# Fitting a nanobody to ribonuclease VapC

The nanobody covered a mostly helical surface of ribonuclease VapC, where hydrophobic side chains lay among lysines, glutamates and an arginine.

Target sequence: MSVAYVDANVFVYAFLKTKRALQPHEVKIKDAAKKIVTRINEGEKVVTSVVHFSEICNILDDYLPIEEALLIERGLLFRENILICDVSKDDYLKAVSVAEDQSVGINDALAYVLMKKRAIQKVYSFDKDFDAFADIRRTIE

Starting nanobody: QVQLVESGGGLVQPGRSLRLSCAASGYTDSLSYMAWYRQAPGKQRELVASIIEDVWTNYADSVKGRFTISRDNGKNTVYLQMNSLKPEDTAVYYCNVGRGEYWGQGTQVTVSS

Backbone model:
């Protein structure tokens, strides 16, 4: 069974609270994200990066009470089934070339570069920009 | 106003199990954060286990692998399954929700030979 890369938006949508009622399509997105996070909580092995972890933290710290955000963030750091990769300037130099070639954001391209380094072909993400990469599969399931 | 009612405590021998329940009432909203704390005599109240959005769980190191926090989806009832109980688990166990203002009376768990 191959390991999946997990994009920041999976965790963000699973935990995001709004003051307003969610639209039906937003409920579906949140439910899908929660199903993925449930599998990760139960031990599914996944990979992400310090960059995507930082994005998660910035968003959760803005939208949740800080004590709740820190519990989630600590959980991400200390779970043995979650690998959070370091990122180098060299990784970003490769990512910028990929981003230019595919007209995607540099951090989506970074995820792709890290996936290639680790022979990962599956990404959990709600960002359709990952569909630009023919040799990986984006899923929300 | 939220009312928290803990139940399921008791006196048991080491190595046995207990299941605690906590019903939160007085709310119409689904609660995101629910947790179990415990307080032994002369000690500070400490987090035992928490669950966020019914999908994300955390445990104190001293109980990891022995205790399991759970809740029914969409319900305001949280459970703590406590297996392989040890004398150091002896405490009053309290349910807490993310608002923090009210602690129920707690339920006593005593693990003794």
């Amino acid at each position: 069974m191959s390991v999946a890369y997990v994009d920041a938006n999976v965790f963000v949508y699973a935990f995001l609270k709004t003051k307003r009622a969610l639209q039906p399509h937003e409920v579906k997105i949140k439910d899908a994200a929660k199903k993925i996070v449930t599998r990760i909580n139960e031990g599914e092995k996944v990979v992400t990066s310090v960059v995507h972890f930082s994005e998660i933290c910035n968003i959760l710290d803005d939208y949740l009470p800080i004590e709740e955000a820190l519990l989630i963030e600590r959980g991400l750091l200390f779970r043995e089934n979650i690998l959070i990769c370091d990122v180098s300037k060299d990784d970003y130099l490769k990512a910028v070339s990929v981003a230019e070639d595919q007209s995607v954001g540099i951090n989506d391209a970074l995820a792709y570069v890290l996936m290639k380094k680790r022979a990962i072909q599956k990404v959990y993400s709600f960002d359709k920009d990952f569909d630009a990469f023919a040799d990986i599969r984006r899923t929300i399931e | 106003q939220v009312q928290l009612v803990e139940s399921g405590g008791g006196l048991v021998q080491p190595g046995r199990s207990l299941r605690l329940s906590c019903a939160a009432s007085g709310y119409t909203d689904s609660l995101s954060y629910m947790a179990w704390y415990r307080q032994a005599p002369g000690k500070q109240r400490e987090l035992v286990a928490s669950i966020i959005e019914d999908v994300w769980t955390n445990y104190a190191d001293s109980v990891k692998g022995r205790f399991t926090i759970s809740r029914d989806n969409g319900k305001n009832t949280v459970y703590l399954q406590m297996n392989s109980l040890k004398p150091e688990d002896t405490a009053v166990y309290y349910c807490n929700v993310g608002r923090g203002e009210y602690w129920g009376q707690g339920t006593q768990v005593t693990v003794s030979s």

These effects are computational: structures and outcomes alike came from prediction, not an assay. Numbering is sequential along each chain and follows no antibody scheme.

Initially, the binder's CDR2 loop made most of the contacts. Its W56 lay against a target patch including F15, V37 and L76, while its T57 hydrogen-bonded to target N41 and R79. Each step mutated the parent, the best design up to that point.

## Step 1: S32Y

Binder S32, in CDR1, hydrogen-bonded to target E68. S32Y likely favored complex formation and was kept. The tyrosine hydrogen-bonded to the target's F15 backbone and rested against K17, L64 and E68. Its ring probably covered surface beyond serine's reach while still offering a polar tip.

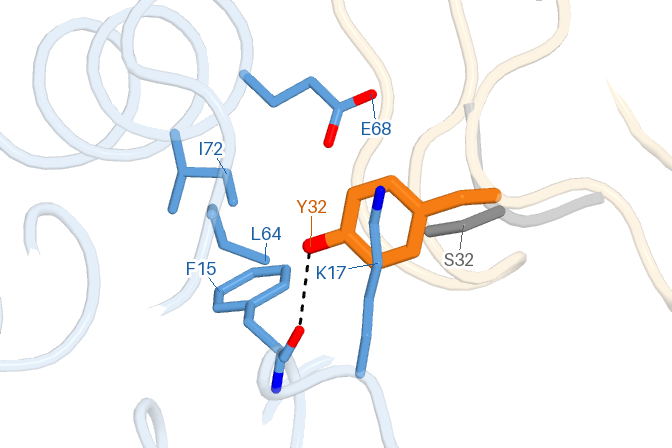
S32Y, with the old side chain gray, the new one orange, and target F15, K17, L64 and E68 blue. Throughout, dashed lines are the polar contacts of just the one model drawn; the text goes by what most predictions agree on, which may be fewer bonds.

## Step 2: V55I, N58E and R99V

Binder V55 contacted target K34, V37 and N41, N58 grazed target L71 and R79, and R99, in CDR3, touched target E68. When these mutations entered the parent, predicted binding improved, and all were carried forward.

I55 met target A14, F15 and K34, E58 formed a salt bridge with target R79, and V99 lay against target E67 and L71. Both charge pairing and hydrophobic packing may have helped, but their shares could not be separated.

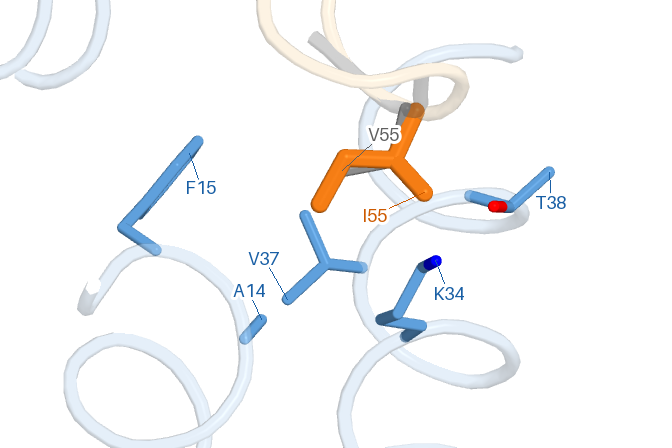
V55I beside target A14, F15, K34 and V37.

## Step 3: Y32T, E58F and V99I

Binder Y32 bonded to the target's F15 backbone, E58 paired with target R79, and V99 touched target E67 and L71. The variant was a weaker predicted binder than the parent and was dropped. T32 hydrogen-bonded to target K17, F58 met target G75, and I99 added target E68. These contacts apparently did not repay the loss of the tyrosine and the salt bridge.

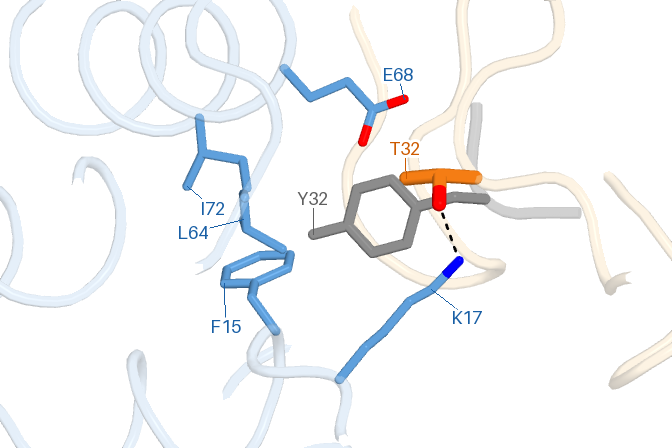
Y32T near target F15, K17 and E68.

## Step 4: Y32F, I55T and V99I

Binder Y32 bonded to target F15, I55 touched target A14, F15 and K34, and V99 met target E67 and L71. The mutations left the modelled hold much looser and were discarded. No reliable pose emerged, so any cost of removing the hydroxyl at 32 or making 55 polar remained conjecture.

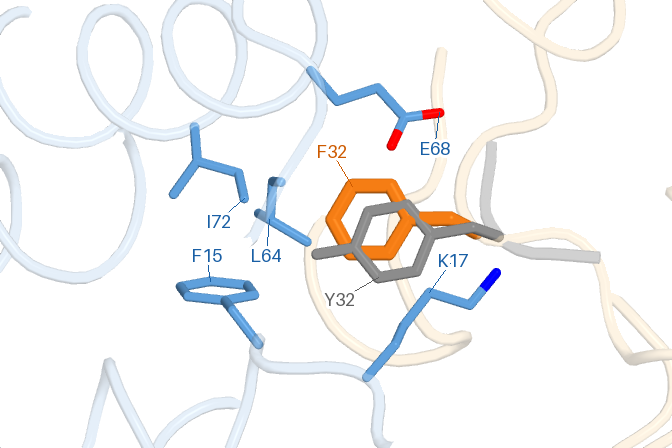
Y32F near target F15, K17 and L64.

## Step 5: L31I, M34A and D54G

Binder L31 and M34 had no lasting target contacts, while D54 formed a salt bridge with target K34. The mutations likely favored complex formation, and this variant became the parent.

None of the new residues touched the target consistently. Binder E53 traded its own salt bridge with target K34 for packing, and framework R71 sat near that like-charged lysine. The contacts did not explain the gain, though glycine may have eased the loop's bend.

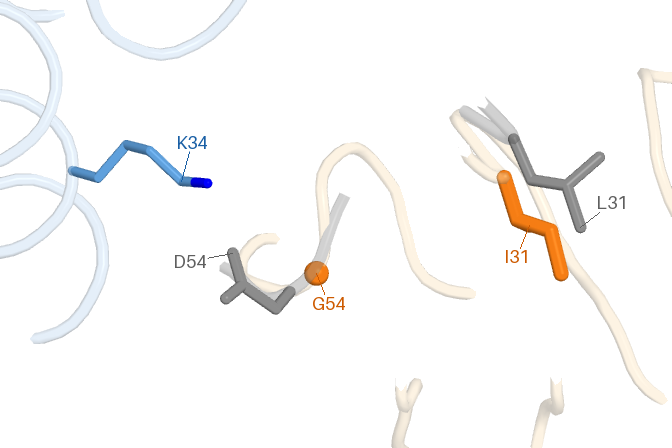
D54G and L31I, with target K34.

## Step 6: Y32S, I55V and V99T

Binder Y32 bonded to target F15, I55 lay against target K34 and V37, and V99 touched target E67 and L71. With these mutations, predicted binding declined sharply, and the parent stayed. S32 bonded to target E68 instead, V55 lost target V37, and T99 lost target L71. Reduced hydrophobic coverage was a plausible cause.

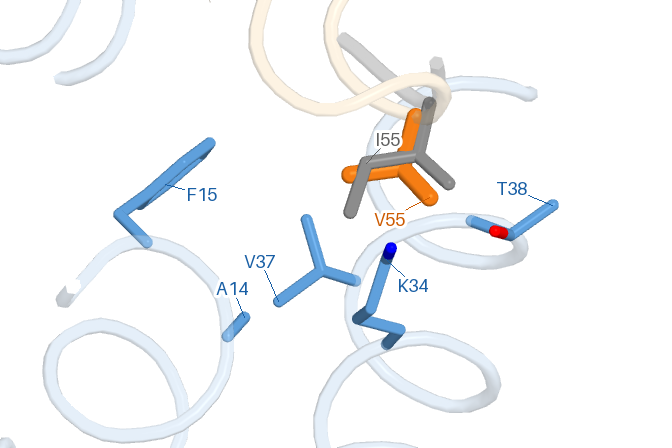
I55V beside target F15, K34 and V37.

## Step 7: Y33K, E53Y and E58D

Binder Y33 touched target L71, while E53 and E58 formed salt bridges with target K30 and R79, respectively. The variant was predicted to be a far weaker binder and was set aside. Its placement was too uncertain to read contacts, although disrupted charge pairing may have contributed.

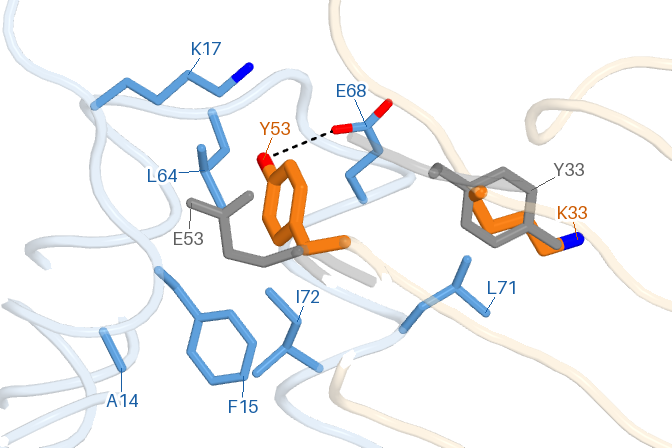
E53Y and Y33K, with target F15, K17, E68 and L71.

## Step 8: Y32S, I55V and E58N

Binder Y32 bonded to target F15, I55 touched target K34 and V37, and E58 paired with target R79. Restoring the starting residues left the computed hold much looser, so the parent stood. V55 kept the same partners, but S32 lost target F15 and L64, and N58 only brushed the surface. This suggested that positions 32 and 58 mattered more here.

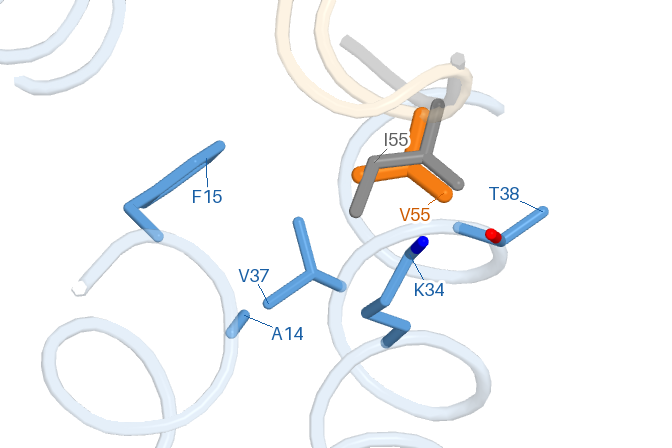
I55V with target K34, V37 and T38.

## Step 9: Y32I, E58D and V99P

Binder Y32 bonded to target F15, E58 paired with target R79, and V99 met target E67 and L71. The mutations likely disfavored complex formation strongly and were not kept. No dependable structure explained why. In general, isoleucine's side chain cannot hydrogen-bond, aspartate has less reach than glutamate, and proline constrains a loop.

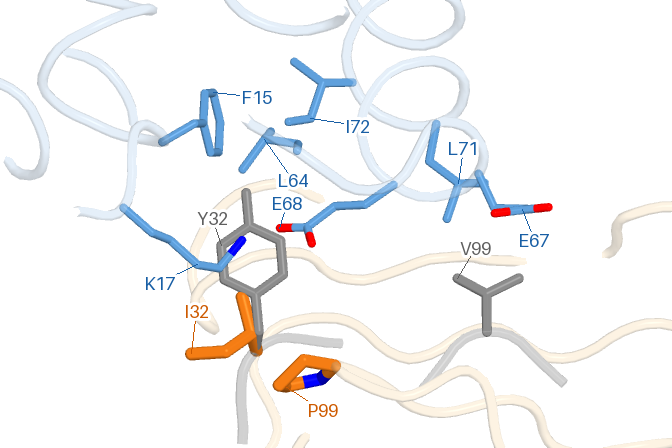
Y32I and V99P, with target F15, E67, E68 and L71.

## Step 10: Y32D, E53Q and I55M

Binder Y32 rested on target K17, L64 and E68, E53 paired with target K30, and I55 touched target K34 and V37. When the mutations were introduced, predicted binding declined, and they were dropped.

D32 formed a salt bridge with target K17 but sat close to E68. Q53 bonded to target F15 and E68, and M55 added target A14 and F15. Repulsion between the acids, with loss of the ring and the K30 pairing, may have outweighed these gains.

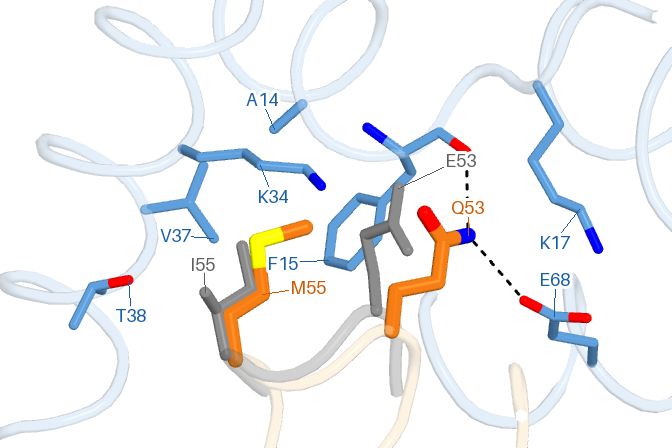
I55M and E53Q, with target A14, F15, K34 and E68.

## Step 11: Y32L, I52R and W56R

Binder Y32, I52 and W56 all contacted target F15, with W56 also spanning target V37, N41, G75, L76 and R79. The variant was a much weaker predicted binder and was rejected. It could not be placed reliably, but two positive charges probably suited this largely hydrophobic patch poorly.

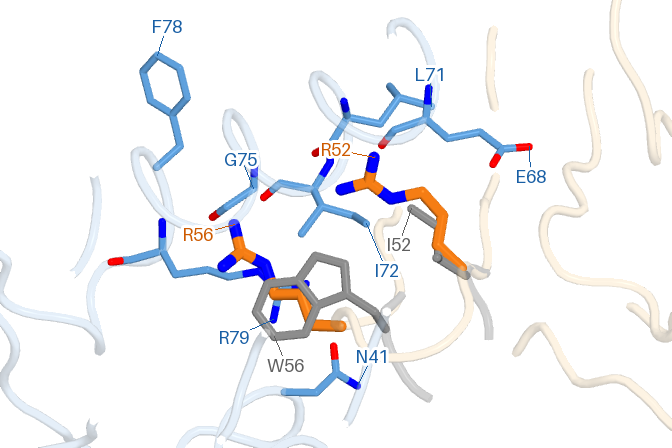
W56R and I52R laid onto the parent's pose, near target N41, I72, G75 and R79.

## Step 12: Y33V, W56Y and E58L

Binder Y33 touched target L71, W56 covered the patch around target V37, and E58 paired with target R79. The mutations left the expected hold far looser and were discarded.

V33 met target E68, and L58 touched target G75. Y56 hydrogen-bonded to the target's G75 backbone and R79 but lost V37. The new bonds apparently could not make up for the lost packing and salt bridge.

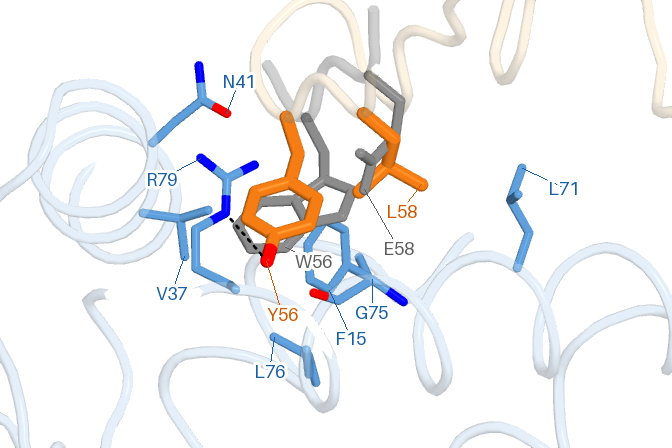
W56Y and E58L, with target V37, G75 and R79.

## Step 13: Y32S, E53Q and E58N

Binder Y32 bonded to the target's F15 backbone, while E53 and E58 paired with target K30 and R79. The mutations likely disfavored complex formation by a wide margin, and the parent remained. Q53 took over the backbone bond, S32 bonded to target E68, and N58 made only glancing contact. Losing the ring along with both salt bridges was the probable cost.

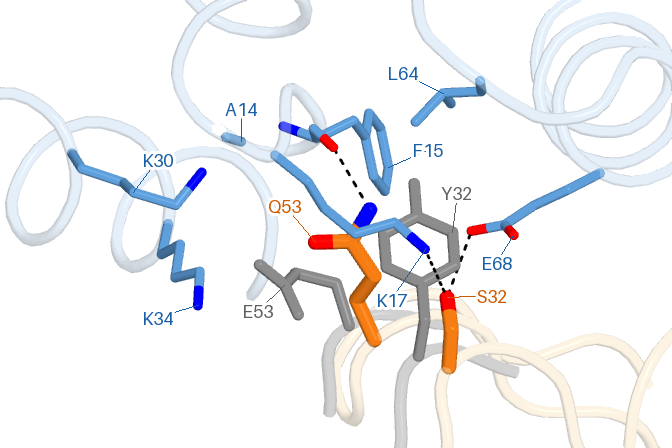
E53Q and Y32S, with target F15, K17, K30 and E68.

## Step 14: E53P

Binder E53 paired with target K30 and lay against target K34. When E53P was introduced, predicted binding declined, so glutamate stayed. Proline made no persistent contact, and binder I55 lost its backbone bond to target N41, although G54 gained one to target T38. The missing charge, a reshaped loop or both could have been responsible.

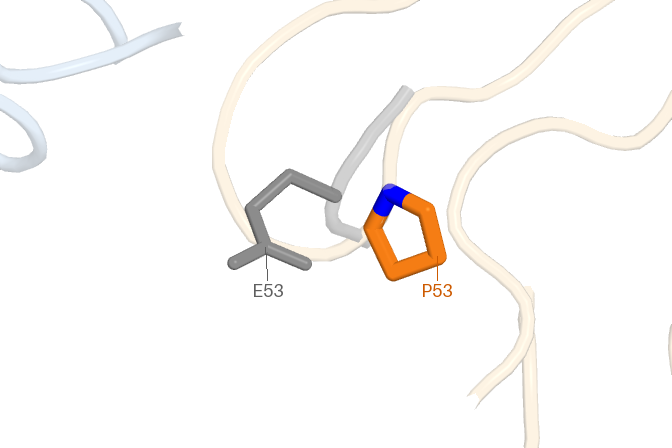
E53P, with the parent laid onto the new pose and no target residue near enough to draw.

## Step 15: Y32R, I52T and T57I

Binder Y32 contacted target F15, K17, L64 and E68, I52 touched target F15 and I72, and T57 bonded to target N41 and R79. The variant was a far weaker binder in the prediction and was not kept.

R32 retained the F15 bond and paired with target E68 but lost L64. T52 kept the same partners, while I57 preserved only its backbone bonds. Poorer packing and the missing side-chain bond to target N41 may have outweighed the new salt bridge.

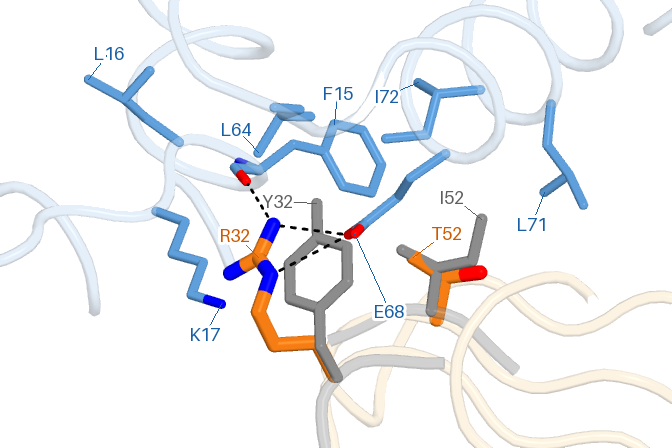
Y32R and I52T, with target F15, L64, E68 and I72.

## The final design: L31I, S32Y, M34A, D54G, V55I, N58E and R99V

The best design arose in step 5 and combined the mutations of steps 1, 2 and 5. It was predicted to bind far better than the start, with a confidently modelled interface.

Final nanobody: QVQLVESGGGLVQPGRSLRLSCAASGYTDSIYYAAWYRQAPGKQRELVASIIEGIWTEYADSVKGRFTISRDNGKNTVYLQMNSLKPEDTAVYYCNVGVGEYWGQGTQVTVSS

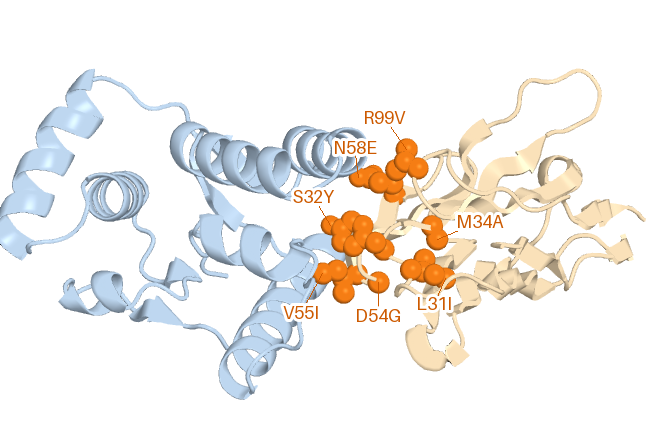
The final complex, with the target pale blue, the binder pale orange and the mutated side chains as orange spheres.

## What VapC wants from a binder

The predictions favored tyrosine at binder position 32, combining ring packing with a bond to the target's F15 backbone. This was the only gain traced to a single mutation.

In CDR2, they favored hydrophobic I52, I55 and W56 over the target's F15, V37, I72 and L76 patch, with T57 bonding to target N41. Glutamates at 53 and 58 complemented target K30 and R79, while binder Y33 and V99 covered target L71. Most of these preferences were inferred from grouped mutations.

The predictions disfavored proline at 53, along with combinations that replaced Y32, removed the glutamates, put arginine on the hydrophobic patch or made 52, 55 or 99 polar. Extra hydrogen bonds or salt bridges did not rescue variants that gave up the parent's packing.